A binder to this site on a VRR-NUC domain-containing protein from Deinococcus has to solve a problem of mixed chemistry. The surface is mostly helical, and its exposed leucines and alanines lie among charged and polar side chains. Covering the nonpolar parts calls for a close fit, while covering the polar parts costs them their water unless the binder supplies a partner. The binder here is an antibody Fv. All structures and binding effects described below come from computation, and none has been measured.

Target sequence: MPLTEAETEAQISDILKRHHWYPVKTDAALVIRGRGRVPRSHIPLGFPDMTYLLALPGTSLCLAALVETKTLKGKLRDSQTARHAELKDLYDLHVHVLRDPAQALALVTEAQRVLGMLKAGLP

Starting Fv: VH: QVQLVQSGAEVKKPGESLKISCKGSGYTFTDYFIGWVRQKPGKGLEWVGIIHSGYNIIRYSPSFQGLVTFSADKSSSTAYLQWSSLQASDTAIYYCARINLAFFAWAMDVWGQGTTVTVSS VL: QSVLTQPPSASGTPGQRVTISCSGGSSDIDIDRVNWYQQLPATAPKLLIYNNNKRPSGVSDRFSGSKSGTSASLAISGLQSVDEADYFCAAYDKNSSPILFGGGTKLTVL

Here is the predicted structure of the unmutated complex.
Amino acid sequence: MPLTEAETEAQISDILKRHHWYPVKTDAALVIRGRGRVPRSHIPLGFPDMTYLLALPGTSLCLAALVETKTLKGKLRDSQTARHAELKDLYDLHVHVLRDPAQALALVTEAQRVLGMLKAGLP
Amino acid sequence: QVQLVQSGAEVKKPGESLKISCKGSGYTFTDYFIGWVRQKPGKGLEWVGIIHSGYNIIRYSPSFQGLVTFSADKSSSTAYLQWSSLQASDTAIYYCARINLAFFAWAMDVWGQGTTVTVSS
Amino acid sequence: QSVLTQPPSASGTPGQRVTISCSGGSSDIDIDRVNWYQQLPATAPKLLIYNNNKRPSGVSDRFSGSKSGTSASLAISGLQSVDEADYFCAAYDKNSSPILFGGGTKLTVL
Repeated sequence: MPLTEAETEAQISDILKRHHWYPVKTDAALVIRGRGRVPRSHIPLGFPDMTYLLALPGTSLCLAALVETKTLKGKLRDSQTARHAELKDLYDLHVHVLRDPAQALALVTEAQRVLGMLKAGLP
Repeated sequence: QVQLVQSGAEVKKPGESLKISCKGSGYTFTDYFIGWVRQKPGKGLEWVGIIHSGYNIIRYSPSFQGLVTFSADKSSSTAYLQWSSLQASDTAIYYCARINLAFFAWAMDVWGQGTTVTVSS
Repeated sequence: QSVLTQPPSASGTPGQRVTISCSGGSSDIDIDRVNWYQQLPATAPKLLIYNNNKRPSGVSDRFSGSKSGTSASLAISGLQSVDEADYFCAAYDKNSSPILFGGGTKLTVL
């Protein structure tokens, strides 16, 4: 059975949390405020659904992964396509479009590689 | 050294079941996907699917969904490919391979020797 | 259904440089992360190139990979008779699987 987008996001988050990533919901989804629904303050339209943070031990910095979750056949909305391009072109930031929770294991592996390089260079 | 060793060649009749194995050594088996690849006589490579025994993640190629079953035994570092009812069209060499996710590559960096499966009347 | 297209055959003489192309016909194929496999006669495939242009340890520097537009290429310089094999590209298909193989190219060394 194909997963819904919400189920896919939940499974991605479960995998990443098992590896000590902290999940942050960063989409411009509507929230209840007063008697209506409004976009989240200060989150640009089309920003990736989730930002996952991982500590860099021995520093005050962290790794971040920008993740847009889609179903296997889901398409990016025009606002997402535009935002992803802006992030890439102006800030050299890559958005990972994940359609299968198994893809989260590549983020885990890459982060482990980066942490290994940093530990070799630190006391 | 990292190795994948597959079970020996099989000769079967249509309708019979079969389970073939792929044993990993020299690495932490539960940290990697194992991919299964079919190669029919004289043809190219077709991925069959992947299994990650550490997370119990299984994905079949659409062409193989419902036709095969993957499993793994973590204690023996062994992955299995299984048919409930073989057909003559299943005649092929079946490879297993370790999938390396570093650099987001999804690369089959270590391959088993292959298991030849022959299904004939 | 997504397809990776390779020429069915290629040939060269010893010492030549030959190239083998791999093109995705769909924007759903990640041509930025193409892997290449060599299959010598009667043997299992072997990883030659990953992520378009990276060589695993133990692979000769005569093998190189590149990308141009929607096409990836494997290049073999200083062609040798031992390079006679089938060559397969593989890429990520966003819609159906993490691994999609090209049809393969049979390289003949004349």

Heavy-chain residues carry the prefix H: and light-chain residues the prefix L:, while target residues have none. Numbering runs sequentially along each chain and follows no antibody scheme. Each round makes one change to the parent, the best design up to that point, and is judged against it.

In the starting model, H:F33 of CDR-H1 lies against A102 and L105. From CDR-H2, H:H52 meets L105, H:I57 meets A102, H:Y55 rests on L105 and H19 and hydrogen bonds to the latter, and H:R59 forms a salt bridge with D100. CDR-H3 follows the same helix as A102 and L105, with H:W106 on A102 and Q103, H:L101 on L105, A106 and T109, and H:F104 on H96, A106, L107 and E110. H:F103 lies against R113 and binds E110 through its backbone. The light chain contributes L:Y92, which hydrogen bonds to Q103.

Round 1 makes the change L:N95A, and the variant ranks about level with the parent. This CDR-L3 asparagine only grazes L72, in a target loop, and alanine does the same. The amide appears to contribute little to the interface, so trimming it to a methyl group has no clear cost or benefit. The starting design remains the parent.

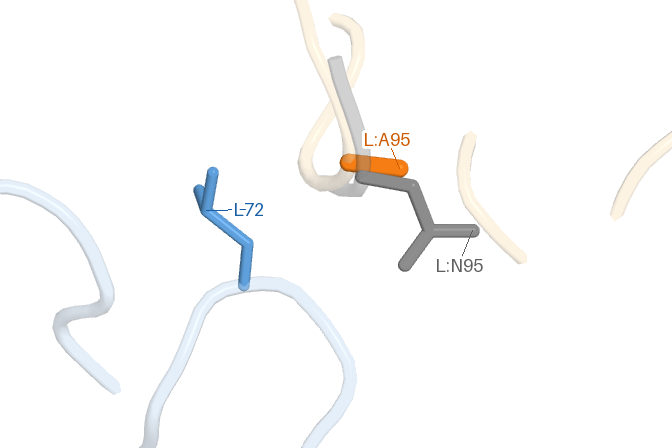
L:N95A beside L72, with the old side chain in gray, the new one in orange and the target's residues in blue. Dashes in these pictures mark polar contacts in a single prediction; the description keeps to bonds found in a majority of the models.

In round 2, L:K94D ranks lower. The lysine, also in CDR-L3, makes only glancing contact with L72 and R99. An acid might seem a better neighbor for R99, but the variant cannot be placed on the target with confidence, so there is no evidence of a salt bridge. The charge reversal could disturb the loop, although the lysine's slight contacts do not explain the result. Lysine is retained.

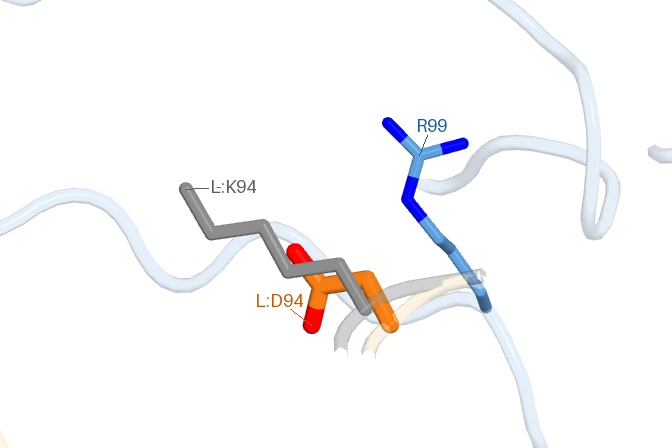
L:K94D shown with the target's R99.

Round 3 tests L:Y92F, which leaves the ranking essentially unchanged. The CDR-L3 tyrosine both rests against Q103 and hydrogen bonds to it, whereas phenylalanine keeps only the ring contact. That hydrogen bond seems to be worth little overall, as can happen when water is an equally good partner for both groups. The parent keeps its tyrosine.

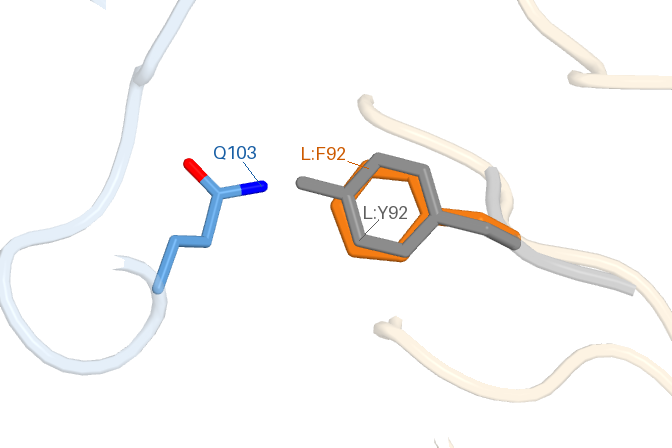
L:Y92F shown with the target's Q103.

L:N95W, in round 4, ranks much the same as the parent. Where asparagine just brushes L72, the large indole lies against L72, K73 and R99. The added contact brings no evident gain, perhaps because long, mobile, charged side chains make a poor seat for a ring. With alanine and tryptophan both neutral, this position looks permissive, and asparagine stays.

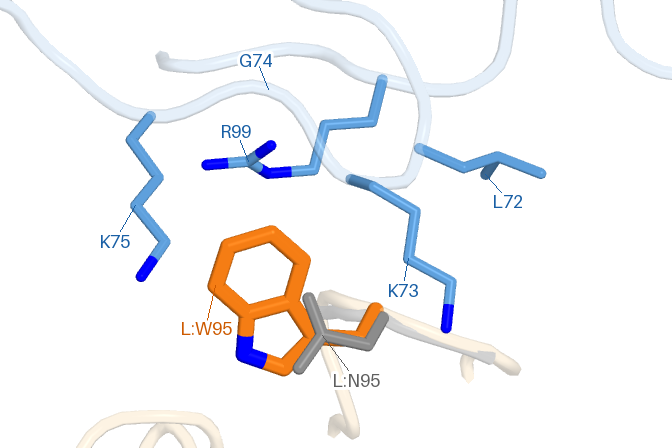
L:N95W beside the target's L72, K73, G74, K75 and R99.

Round 5 introduces H:I57V, and the design ranks far lower. In the parent, this CDR-H2 isoleucine sits against A102. Valine is shorter by just one carbon, yet the variant has no reliable binding pose. Since an alanine offers only a methyl group, the binder may need the full reach of isoleucine to meet it, though this cannot be confirmed without dependable new contacts. The change is discarded.

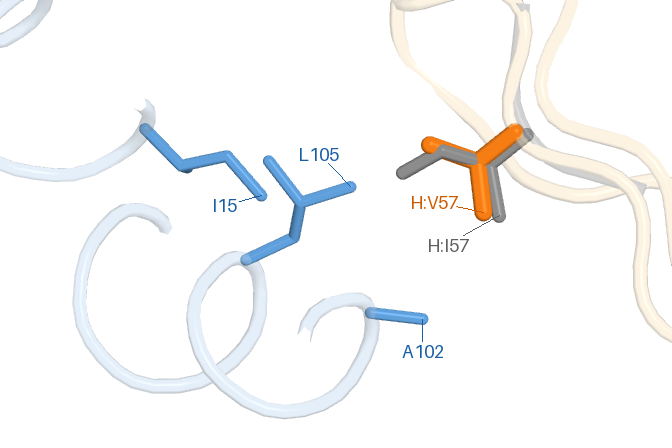
H:I57V shown with the target's I15, A102 and L105.

With H:F103Y, round 6 yields a design that ranks higher. The CDR-H3 phenylalanine lies along R113 while its backbone hydrogen bonds to E110. Tyrosine preserves both interactions and adds a hydrogen bond to R113. Arginine suits such a partner, since it has a broad surface for a ring to rest on and a polar tip that can donate to a hydroxyl. The added bond is the likely source of the gain, and this variant becomes the parent.

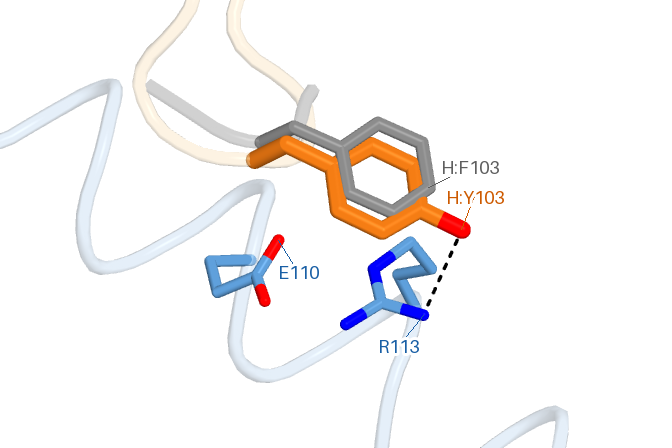
H:F103Y beside the target's E110 and R113.

Round 7 tries H:A102T, which ranks lower. The alanine, in CDR-H3, only skims T109, E110 and R113. Threonine presses against R113, and the hydrogen bond between H:Y103 and that arginine disappears. The larger, branched side chain may shift either the arginine or the loop, trading a useful polar interaction for a less useful contact. Alanine is kept.

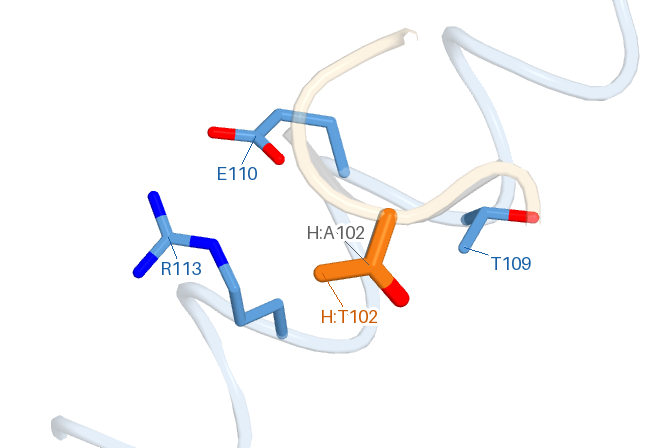
H:A102T shown with the target's T109, E110 and R113.

In round 8, H:F33M ranks far below the parent. The CDR-H1 phenylalanine covers A102 and L105, which lie about a turn apart on the helix. Methionine is also hydrophobic, but it is narrow and flexible, and the model gives this variant no trustworthy placement. A plausible reading is that this patch needs a broad, rigid ring. The parent is unchanged.

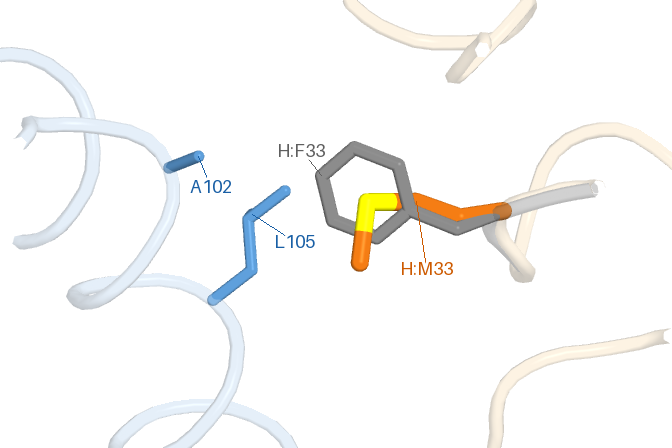
H:F33M near A102 and L105, with the variant laid onto the parent's pose.

Round 9 makes the change L:S96F, and the result ranks higher. The CDR-L3 serine has no consistent contact with the target, whereas phenylalanine reaches D100, A102 and Q103 at the start of the helix. The ring probably helps by covering unused surface directly beside the patch held by the heavy chain. Unlike the tryptophan of round 4, it rests partly on the helix itself, which may provide a firmer seat. The change is carried forward together with H:F103Y.

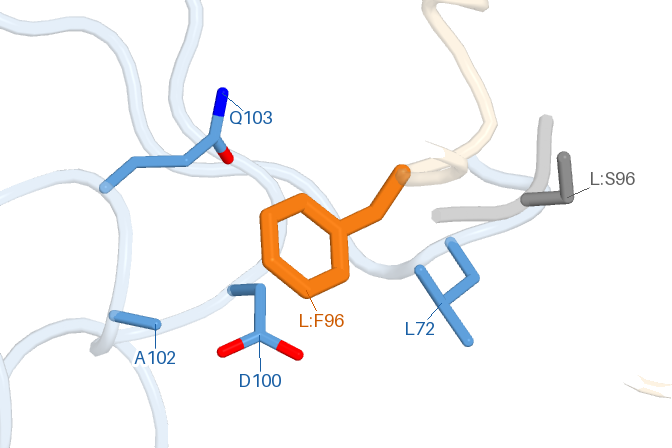
L:S96F with the target's L72, D100, A102 and Q103, the old binder being laid onto the new pose.

H:F33I follows in round 10 and ranks much lower. In the current parent, the phenylalanine rests on L105, while the isoleucine variant cannot be positioned with any certainty. A flexible and a branched aliphatic side chain have now both fared badly here, which suggests that the ring's size and shape matter beyond simple hydrophobicity. Phenylalanine stays.

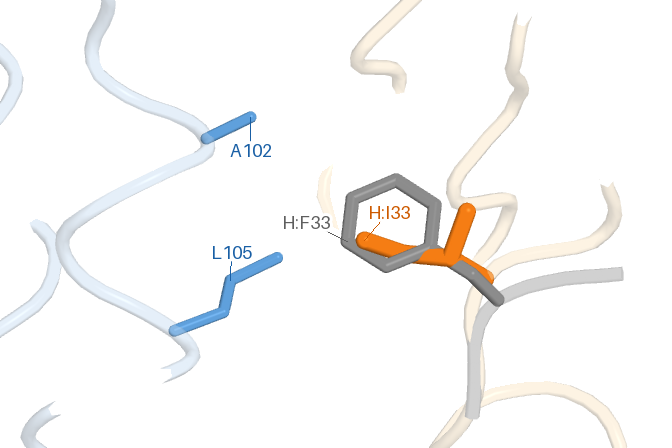
H:F33I shown with the target's A102 and L105.

For H:L101I, in round 11, the ranking falls sharply. This CDR-H3 leucine fits against L105, A106 and T109. Isoleucine has the same atoms but branches nearer the backbone, which could alter both its reach and the shape of the loop. No dependable pose emerges for the variant, so the explanation remains tentative. The leucine is retained.

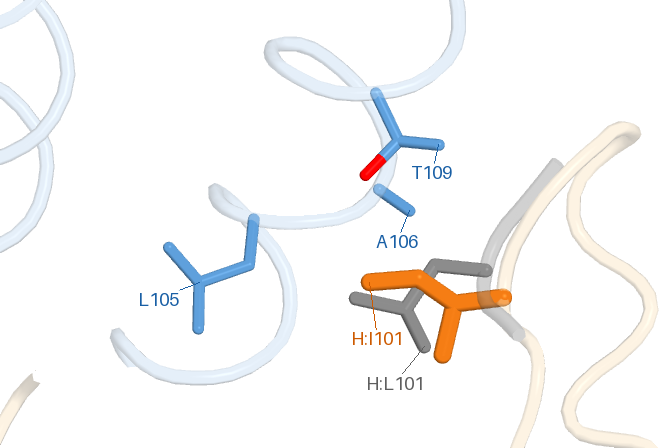
H:L101I shown with the target's L105, A106 and T109.

Round 12 tests H:F104L, and the variant ranks lower. The CDR-H3 phenylalanine spans H96, on a strand, and A106, L107 and E110, on the helix. Leucine keeps only the contact with A106. It appears too small to bridge the two elements, leaving uncovered a surface that the flat ring fits well. The change is not adopted.

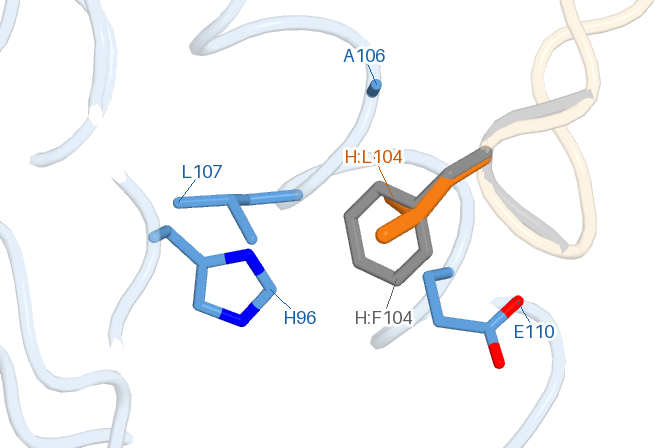
H:F104L beside the target's H96, A106, L107 and E110.

In round 13, H:Y55E ranks above the parent. The CDR-H2 tyrosine at this stage lies against I15, R18 and L105 and hydrogen bonds to H19. Glutamate gives up the ring's contacts with I15 and R18 but forms a salt bridge with R18, while still bonding to H19 and resting on L105. Its carboxylate suits the neighboring arginine and histidine, and the charge pairing seems to outweigh the lost nonpolar contact. This variant becomes the parent.

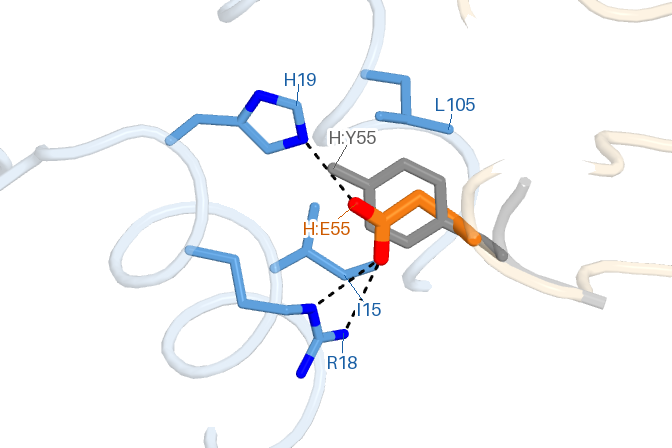
H:Y55E beside the target's I15, R18, H19 and L105.

Round 14 applies H:L101I to this new parent, and it ranks far lower. This time the contacts can be read: isoleucine still meets L105 and A106 but loses the leucine's contact with T109. That fits the idea that the branch point governs how much of the helix the side chain covers, although the lost contact may not account for so large a drop. The preference for leucine holds in both backgrounds, and it stays.

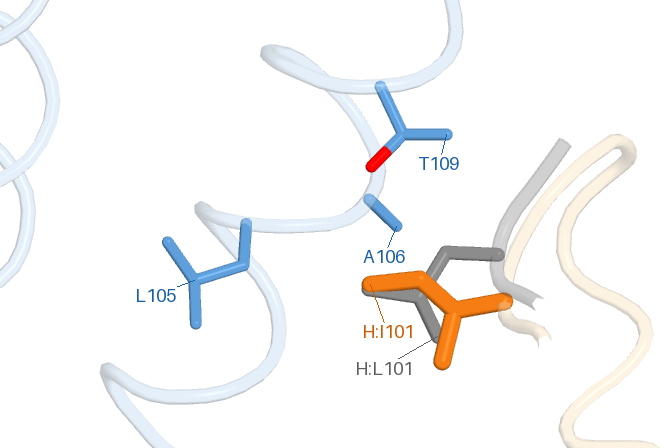
H:L101I on the current parent, with the target's L105, A106 and T109.

Round 15 introduces H:A102P, which ranks far below the parent. Alanine's light contacts with T109, E110 and R113 shrink to a graze of T109, and the effects spread. H:Y103 loses its hydrogen bond to R113, H:L101 leaves T109, and H:R59 no longer lies closely against D100. New contacts of H:F104 with L98 and of L:K94 with R99 do not compensate. Proline restricts the backbone and may reshape CDR-H3 enough to shift the whole Fv. As with threonine, the bond to R113 is lost, suggesting that alanine's value lies in letting its neighbors sit properly. The parent stands.

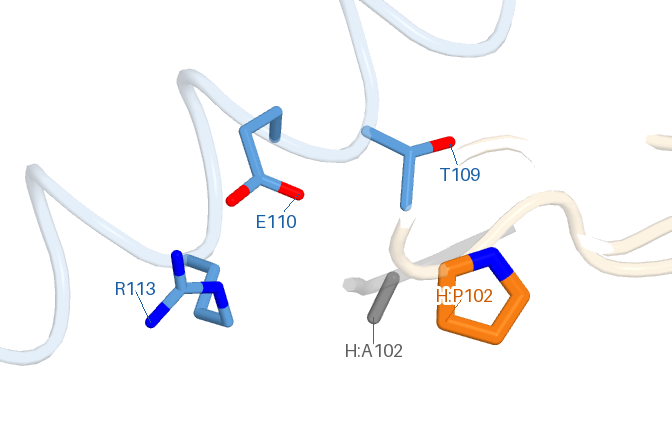
H:A102P shown with the target's T109, E110 and R113.

The best design overall is the one from round 13, carrying H:Y55E + H:F103Y + L:S96F. It ranks far higher than the starting Fv, and its interface is predicted with confidence.

Final Fv: VH: QVQLVQSGAEVKKPGESLKISCKGSGYTFTDYFIGWVRQKPGKGLEWVGIIHSGENIIRYSPSFQGLVTFSADKSSSTAYLQWSSLQASDTAIYYCARINLAYFAWAMDVWGQGTTVTVSS VL: QSVLTQPPSASGTPGQRVTISCSGGSSDIDIDRVNWYQQLPATAPKLLIYNNNKRPSGVSDRFSGSKSGTSASLAISGLQSVDEADYFCAAYDKNFSPILFGGGTKLTVL

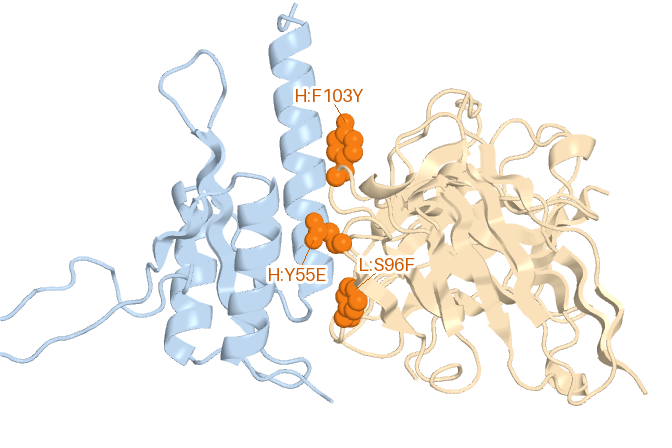
The final complex, with the target in pale blue, the binder in pale orange and the side chains that differ from the start as orange spheres.

For this target, the predictions favor a closely fitted hydrophobic center over A102, L105, A106 and T109. It is carried by phenylalanine at H:33, isoleucine at H:57 and leucine at H:101, with phenylalanine at H:104 reaching across to H96 and a further phenylalanine at L:96 covering D100, A102 and Q103. Around that center, they favor partners for the arginines: glutamate at H:55 for R18 and neighboring H19, and tyrosine at H:103 for R113. H:H52, H:R59 and H:W106 also contact the target in the final model, but their importance is untested.

The predictions argue against smaller or differently branched side chains in the center, even when the change looks conservative, against threonine or proline in place of H:A102, and against aspartate at L:94. They are largely indifferent to the side chains tried at L:95 and to the hydroxyl of L:Y92, so an extra contact or hydrogen bond is not by itself expected to strengthen binding.